# Substitutions in a nanobody against an acyl carrier protein

The target is an acyl carrier protein from Aequorivita: MEKEEIFKLIMSISTEVLPELEGKDIPITDSLKDWGANSIDRAEIVLMTLESLSLNIPMVEVTTTRTIEELVDILHARL

The starting binder is a nanobody (VHH): EVQLVESGGGLVQPGGSLRLSCTTSTSLFIFKVVGWYRQAPGKQRELVASINIVGNTNYADSMKGRFTISRDNARNTVFLEMNNLTTEDTAVYYCNAVRLKRGGRYEEYWGQGTQVTVSS

This is the structural model for those sequences.
Amino acid sequence: MEKEEIFKLIMSISTEVLPELEGKDIPITDSLKDWGANSIDRAEIVLMTLESLSLNIPMVEVTTTRTIEELVDILHARL
Amino acid sequence: EVQLVESGGGLVQPGGSLRLSCTTSTSLFIFKVVGWYRQAPGKQRELVASINIVGNTNYADSMKGRFTISRDNARNTVFLEMNNLTTEDTAVYYCNAVRLKRGGRYEEYWGQGTQVTVSS
Repeated sequence: MEKEEIFKLIMSISTEVLPELEGKDIPITDSLKDWGANSIDRAEIVLMTLESLSLNIPMVEVTTTRTIEELVDILHARL
Repeated sequence: EVQLVESGGGLVQPGGSLRLSCTTSTSLFIFKVVGWYRQAPGKQRELVASINIVGNTNYADSMKGRFTISRDNARNTVFLEMNNLTTEDTAVYYCNAVRLKRGGRYEEYWGQGTQVTVSS
């Protein structure tokens, strides 16, 4: 699974959690925090992403990421 | 609205092959898993094969390596390649997709089905 595909998954899940993101062109280098995702939203997005990918990664390893790209890189390495 | 459209069914002789297609109206990346089920007359619907978002596949034991599921993310399409068909494979084949929702819930979508008939 390519990094671009992981990014598309994360954005689909992010829009499910925060419908106001629909249609927004969010750069992979940005943080979802800067686009309005609070800490509860970000945790839910990460959990849903891990479940969708069938990955078992400790939350502490993924919740410390700042940018979407950092999260994509961690997920890609574990696939 | 999510829609799944099956195609590729038809009449084929025993020993023949068919390729079924399931095209989604949305990106395949919204689905945790997409699969093929079949229902023969007088029988219950049964799993044939499934493929998850990362490409891991699962097959019913009875398929004996004759069927291959695959996905084309660019075309939003999941395929079922069926080889060495017998009359026991005659059924309506349905596409199924499962989407993860907030709160740990799942939504399930079904196509209308495509008929596969194996007869001499």

The site is mostly helical, mixing acidic target residues (Glu5, Glu16, Asp41, Glu44, Glu51) with hydrophobic ones (Met1, Leu9, Val17, Met48, Leu53). Numbering is sequential along each chain, without an antibody scheme, and every substitution is in the binder. All structures and effects here are predicted by computation rather than measured.

## Val54 to Phe

What does Val54 to Phe do in CDR2? The mutant ranks worse than the starting design, which remains the running best. Valine rests on target Leu53, while phenylalanine also reaches Met1 and Leu79. The added contacts do not explain the loss, though the ring may fit awkwardly.

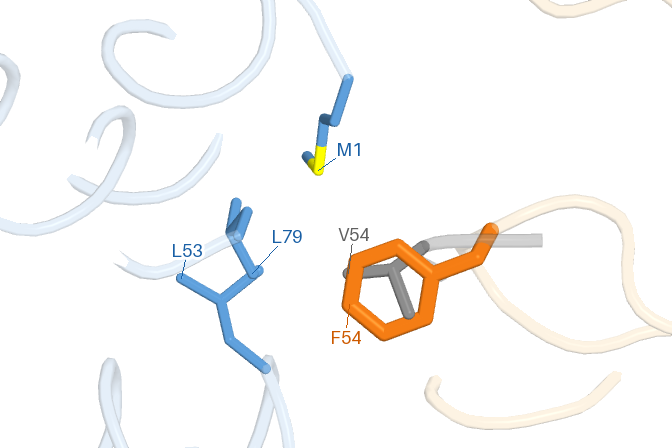
Val54 to Phe beside target Met1, Leu53 and Leu79, with the old side chain gray, the new one orange and target residues blue. These views use one predicted model apiece and draw its polar contacts as dashes; the text goes by what most predictions agree on, which may be fewer bonds.

## Ile30 to Asp

How does Ile30 to Asp fare in CDR1? Predicted affinity is higher, and this mutant becomes the running best. Isoleucine only grazes target Ser12, whereas aspartate accepts a hydrogen bond from it. That polar pairing apparently outweighs losses elsewhere, including binder Arg99's salt bridge to target Glu16 and binder Lys32's hydrogen bond to the target Glu51 backbone.

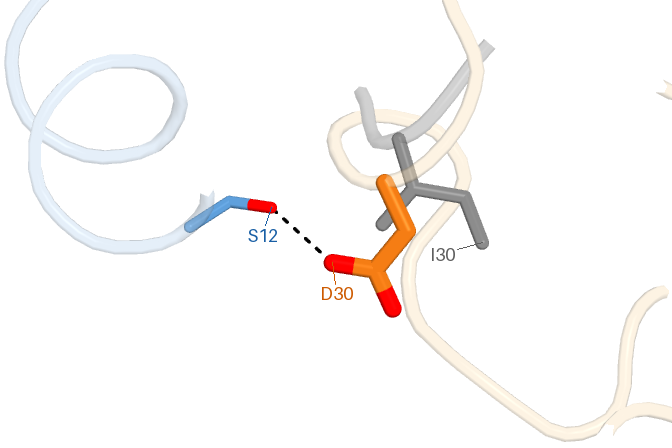
Ile30 to Asp beside target Ser12.

## Val98 to Thr

Does Val98 to Thr matter in CDR3? The ranking is essentially unchanged, and the substitution is not kept. Neither of these similarly shaped residues touches the target steadily. Binder Lys32 gains packing against target Glu51 and Ser52, to no evident benefit.

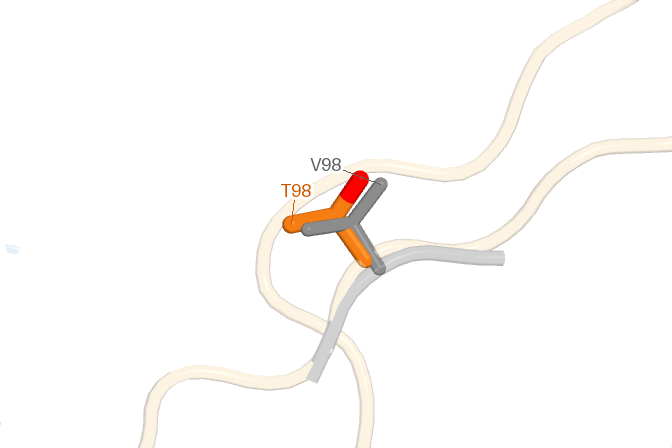
Val98 to Thr, with no target residue near enough to draw.

## Asn52 to Ser and Ile53 to Leu

What follows from Asn52 to Ser with Ile53 to Leu in CDR2? The pair ranks worse than the running best. Serine gives up asparagine's light touch on target Ser54, while leucine keeps target Leu9 and adds Met1. Binder Arg102 also loses a salt bridge to target Asp41. Either substitution could be responsible.

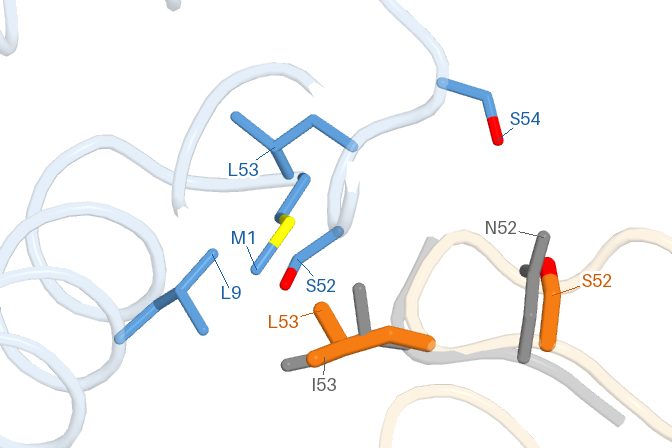
Asn52 to Ser and Ile53 to Leu near target Met1, Leu9, Leu53 and Ser54.

## Lys101 to Tyr

What happens with Lys101 to Tyr in CDR3? Predicted affinity is far lower. Lysine both lies against target Glu16 and forms a salt bridge with it; tyrosine keeps only the packing. Binder Arg99 regains its bridge to Glu16, so the ring's bulk may matter as well as the lost charge.

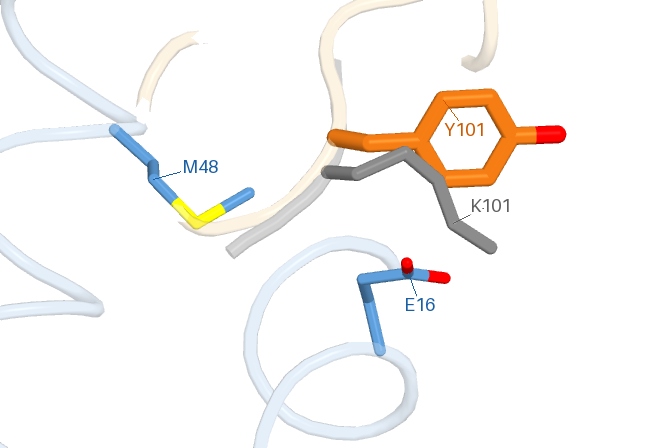
Lys101 to Tyr near target Glu16 and Met48.

## Lys32 to Arg

How does Lys32 to Arg compare in CDR1? It ranks worse. Arginine preserves the salt bridge to target Glu51 and adds packing there, so the contacts offer no clear cause.

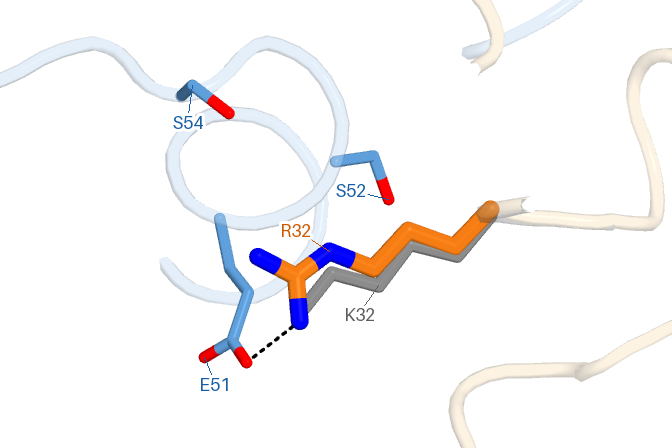
Lys32 to Arg near target Glu51, Ser52 and Ser54.

## Arg99 to Glu

What does Arg99 to Glu do in CDR3? Predicted affinity is lower. Arginine only brushes target Glu16 in the running best, but glutamate puts a negative charge close to it, and the two probably repel. Binder Arg102 gains packing on Glu16 but loses its bridge to target Asp41.

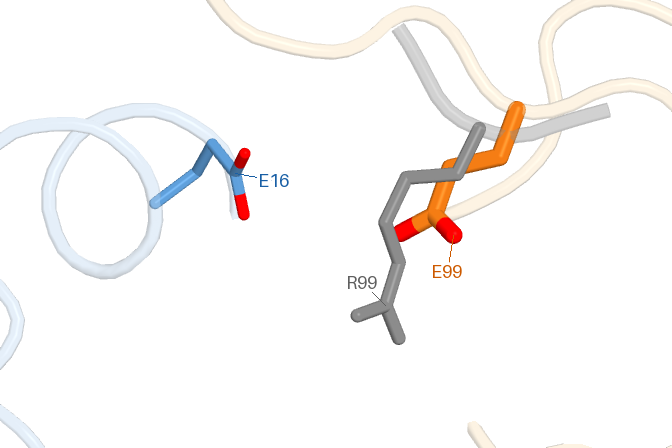
Arg99 to Glu beside target Glu16.

## Asn52 to Pro

How does Asn52 to Pro fare? This mutant ranks worse than the running best. The faint contact with target Ser54 disappears, although binder Lys32, Ile53 and Arg99 gain contacts. Asparagine's polar reach may be useful here, or proline may constrain the loop.

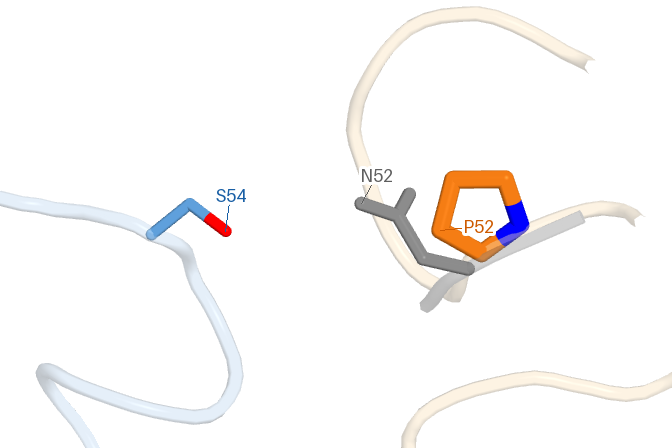
Asn52 to Pro near target Ser54.

## Lys101 to Tyr and Arg102 to His

What comes of Lys101 to Tyr with Arg102 to His? The mutant ranks far worse. Its placement on the target is too uncertain to assign contacts. In the running best, Arg102 bridges target Asp41 and Glu44, packs against Val17 and Glu44, and hydrogen-bonds to the Val17 backbone. A shorter, mostly neutral histidine is unlikely to do all that, but Tyr101 is very costly alone, so histidine's share is unknown.

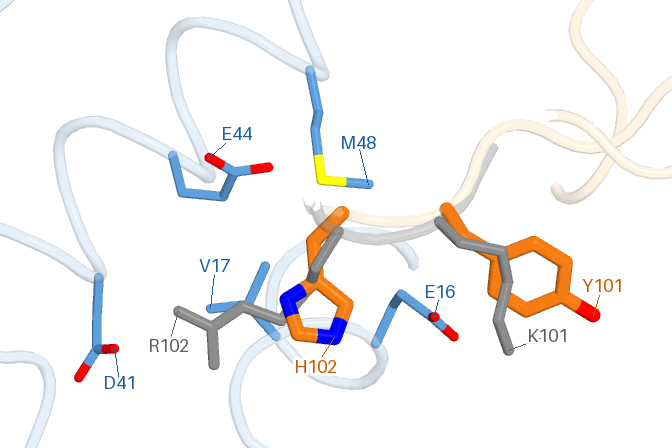
Lys101 to Tyr and Arg102 to His, with target Glu16, Val17, Asp41 and Glu44.

## Tyr106 to Asp

What is the effect of Tyr106 to Asp in CDR3? Predicted affinity is much lower. Tyrosine donates a hydrogen bond to target Glu51. Aspartate removes that donor and brings like charges together, probably a double penalty.

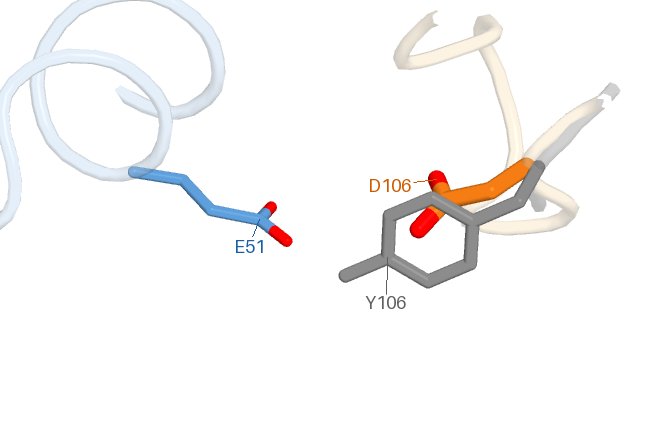
Tyr106 to Asp beside target Glu51.

## Phe29 to Trp

What about Phe29 to Trp in CDR1? It ranks worse. Both rings lie against target Met1, Glu5 and Lys8, but the backbone hydrogen bond to target Ser12 is lost, as is the bond from binder framework Asn73 to Glu5. The larger ring may nudge the loop out of position.

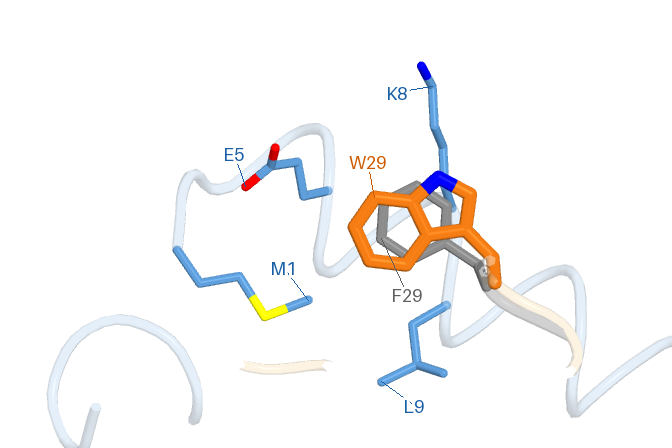
Phe29 to Trp among target Met1, Glu5, Lys8 and Leu9.

## Lys101 to Leu and Glu107 to Arg

How do Lys101 to Leu and Glu107 to Arg fare together in CDR3? Predicted affinity is higher, and both join Asp30 in the running best. Leucine keeps the packing on target Glu16, while binder Arg99 takes over the salt bridge and binder Lys32 adds packing on target Glu51. Position 107 makes no steady contact either way, though a positive charge may suit this acidic target from a distance. Neither substitution can be credited alone, but position 101 evidently can do without a charge.

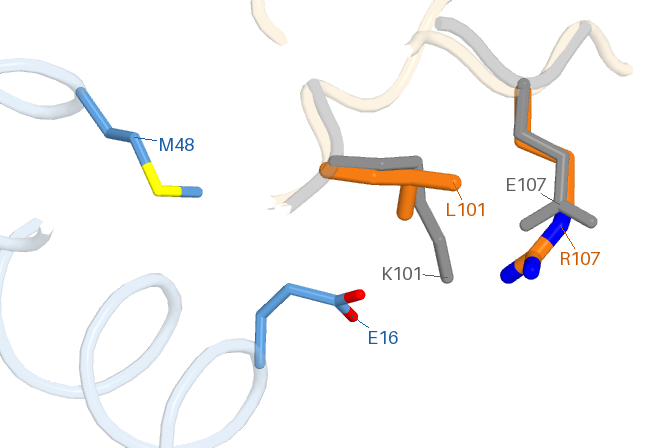
Lys101 to Leu and Glu107 to Arg, with target Glu16 and Met48.

## Ile53 to Val and Val98 to Thr

What do Ile53 to Val and Val98 to Thr do together? The mutant ranks better and becomes the running best, carrying both forward. Isoleucine touches target Met1 and Leu9; the smaller valine sits against Leu9, Ser52 and Leu53. Thr98 again makes no steady contact and was neutral alone, so valine's fit is the likelier cause.

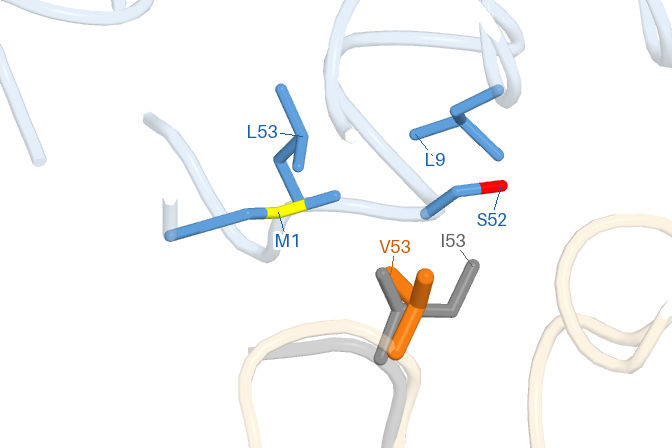
Ile53 to Val among target Met1, Leu9, Ser52 and Leu53.

## Asp30 to Val and Thr57 to Ala

What follows from Asp30 to Val with Thr57 to Ala? Predicted affinity is lower. Valine, like the original isoleucine, only skims target Ser12 and cannot replace aspartate's hydrogen bond. That probably explains the loss, although an indirect effect from position 57, which lies in CDR2 without steady target contact, remains possible.

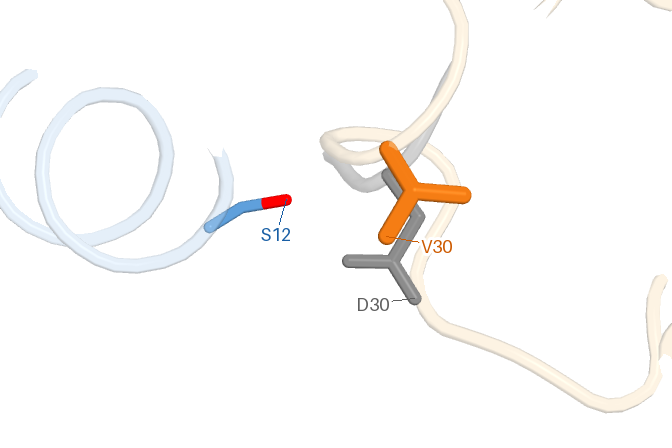
Asp30 to Val beside target Ser12.

## Leu101 to Asn

How does Leu101 to Asn compare? It ranks far worse than the running best. Asparagine still lies against target Glu16, but binder Asn52 loses a hydrogen bond to target Ser54, and binder Val53 loses target Leu53. Together with the tyrosine result, this suggests that position 101 prefers an aliphatic chain, which both leucine and lysine supply.

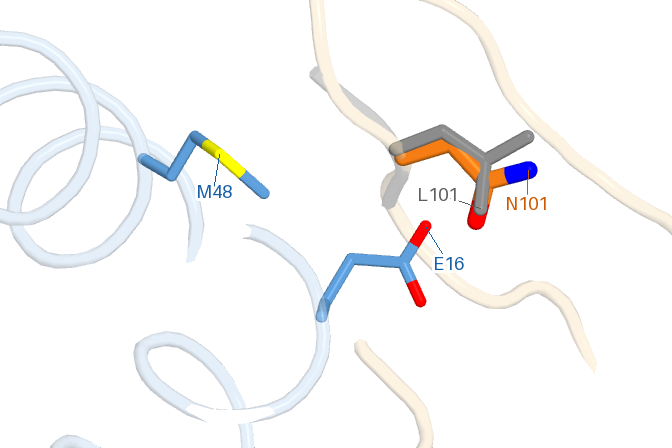
Leu101 to Asn near target Glu16 and Met48.

## Lys32 to Tyr and Gly103 to Thr

What happens with Lys32 to Tyr and Gly103 to Thr? Predicted affinity is far lower. The binder adopts a different pose, with position 32 leaving its salt bridge to target Glu51 to pack on Pro19 and hydrogen-bond to the Val17 backbone. In CDR3, glycine's backbone hydrogen bond to target Glu44 gives way to threonine's glancing contact with Ile40 and Glu44. Lost charge or added bulk could each drive the shift.

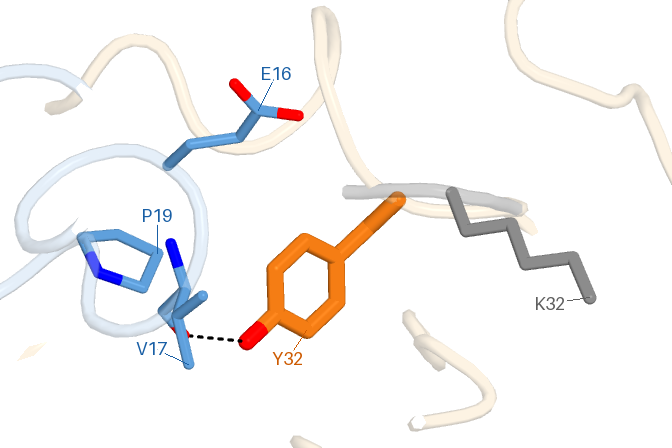
Lys32 to Tyr with target Glu16, Val17 and Pro19, the old binder laid onto the new pose.

## Phe29 to Ile and Tyr106 to Leu

How do Phe29 to Ile and Tyr106 to Leu fare? The mutant ranks much worse. Phenylalanine covers target Met1, Glu5, Lys8 and Leu9, with a backbone hydrogen bond to Ser12; isoleucine keeps only Lys8. Leucine loses tyrosine's hydrogen bond to target Glu51, and binder Val53 and Leu101 also shed contacts. Both substitutions plausibly contribute.

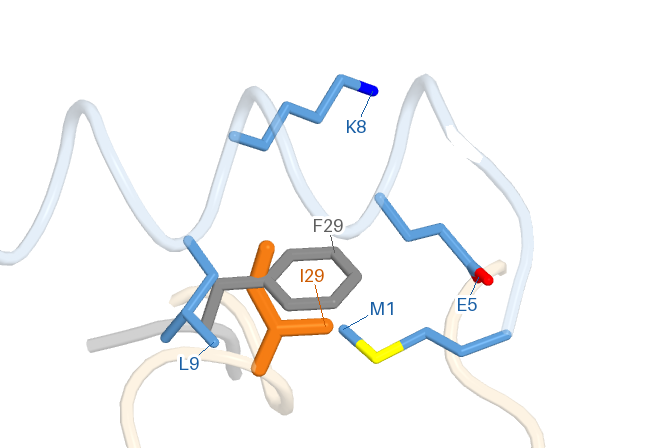
Phe29 to Ile among target Met1, Glu5, Lys8 and Leu9.

## The final design

The best design overall carries Ile30 to Asp, Ile53 to Val, Val98 to Thr, Lys101 to Leu and Glu107 to Arg. It ranks far better than the start, with a confidently predicted interface.

Its sequence is: EVQLVESGGGLVQPGGSLRLSCTTSTSLFDFKVVGWYRQAPGKQRELVASINVVGNTNYADSMKGRFTISRDNARNTVFLEMNNLTTEDTAVYYCNATRLLRGGRYREYWGQGTQVTVSS

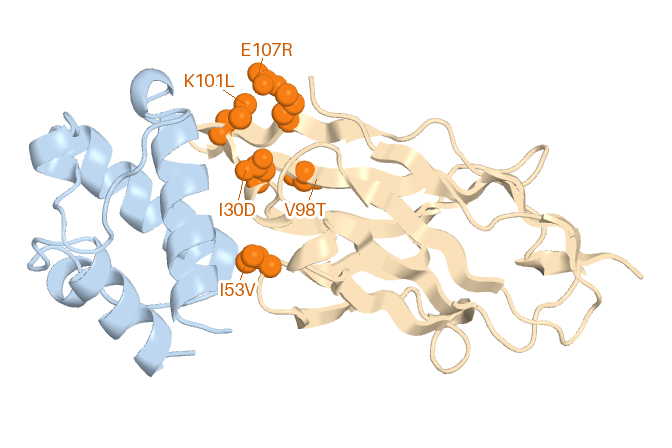
The final complex, with the target pale blue, the binder pale orange and side chains that differ from the start as orange spheres.

## What this target wants from a binder

On the hydrophobic side, the predictions favor closely fitting side chains: binder Phe29 across target Met1, Glu5, Lys8 and Leu9, and small valines at binder positions 53 and 54 against target Leu53. Polar partners border this patch, with binder Asp30, Asn52 and Asn73 bonding to target Ser12, Ser54 and Glu5, respectively.

On the acidic side, they favor positive charges and hydrogen-bond donors: binder Lys32 and Tyr106 for target Glu51, Arg99 for Glu16, and Arg102 for Asp41 and Glu44. Between these, binder Leu100 packs on target Met48, aliphatic Leu101 lies against target Glu16, and Gly103 offers its backbone to target Glu44.

The predictions disfavor acids at binder positions 99 and 106, larger rings at 29 and 54, tyrosine or asparagine at 101, proline at 52, and even arginine at 32. Extra contacts alone do not ensure higher predicted affinity.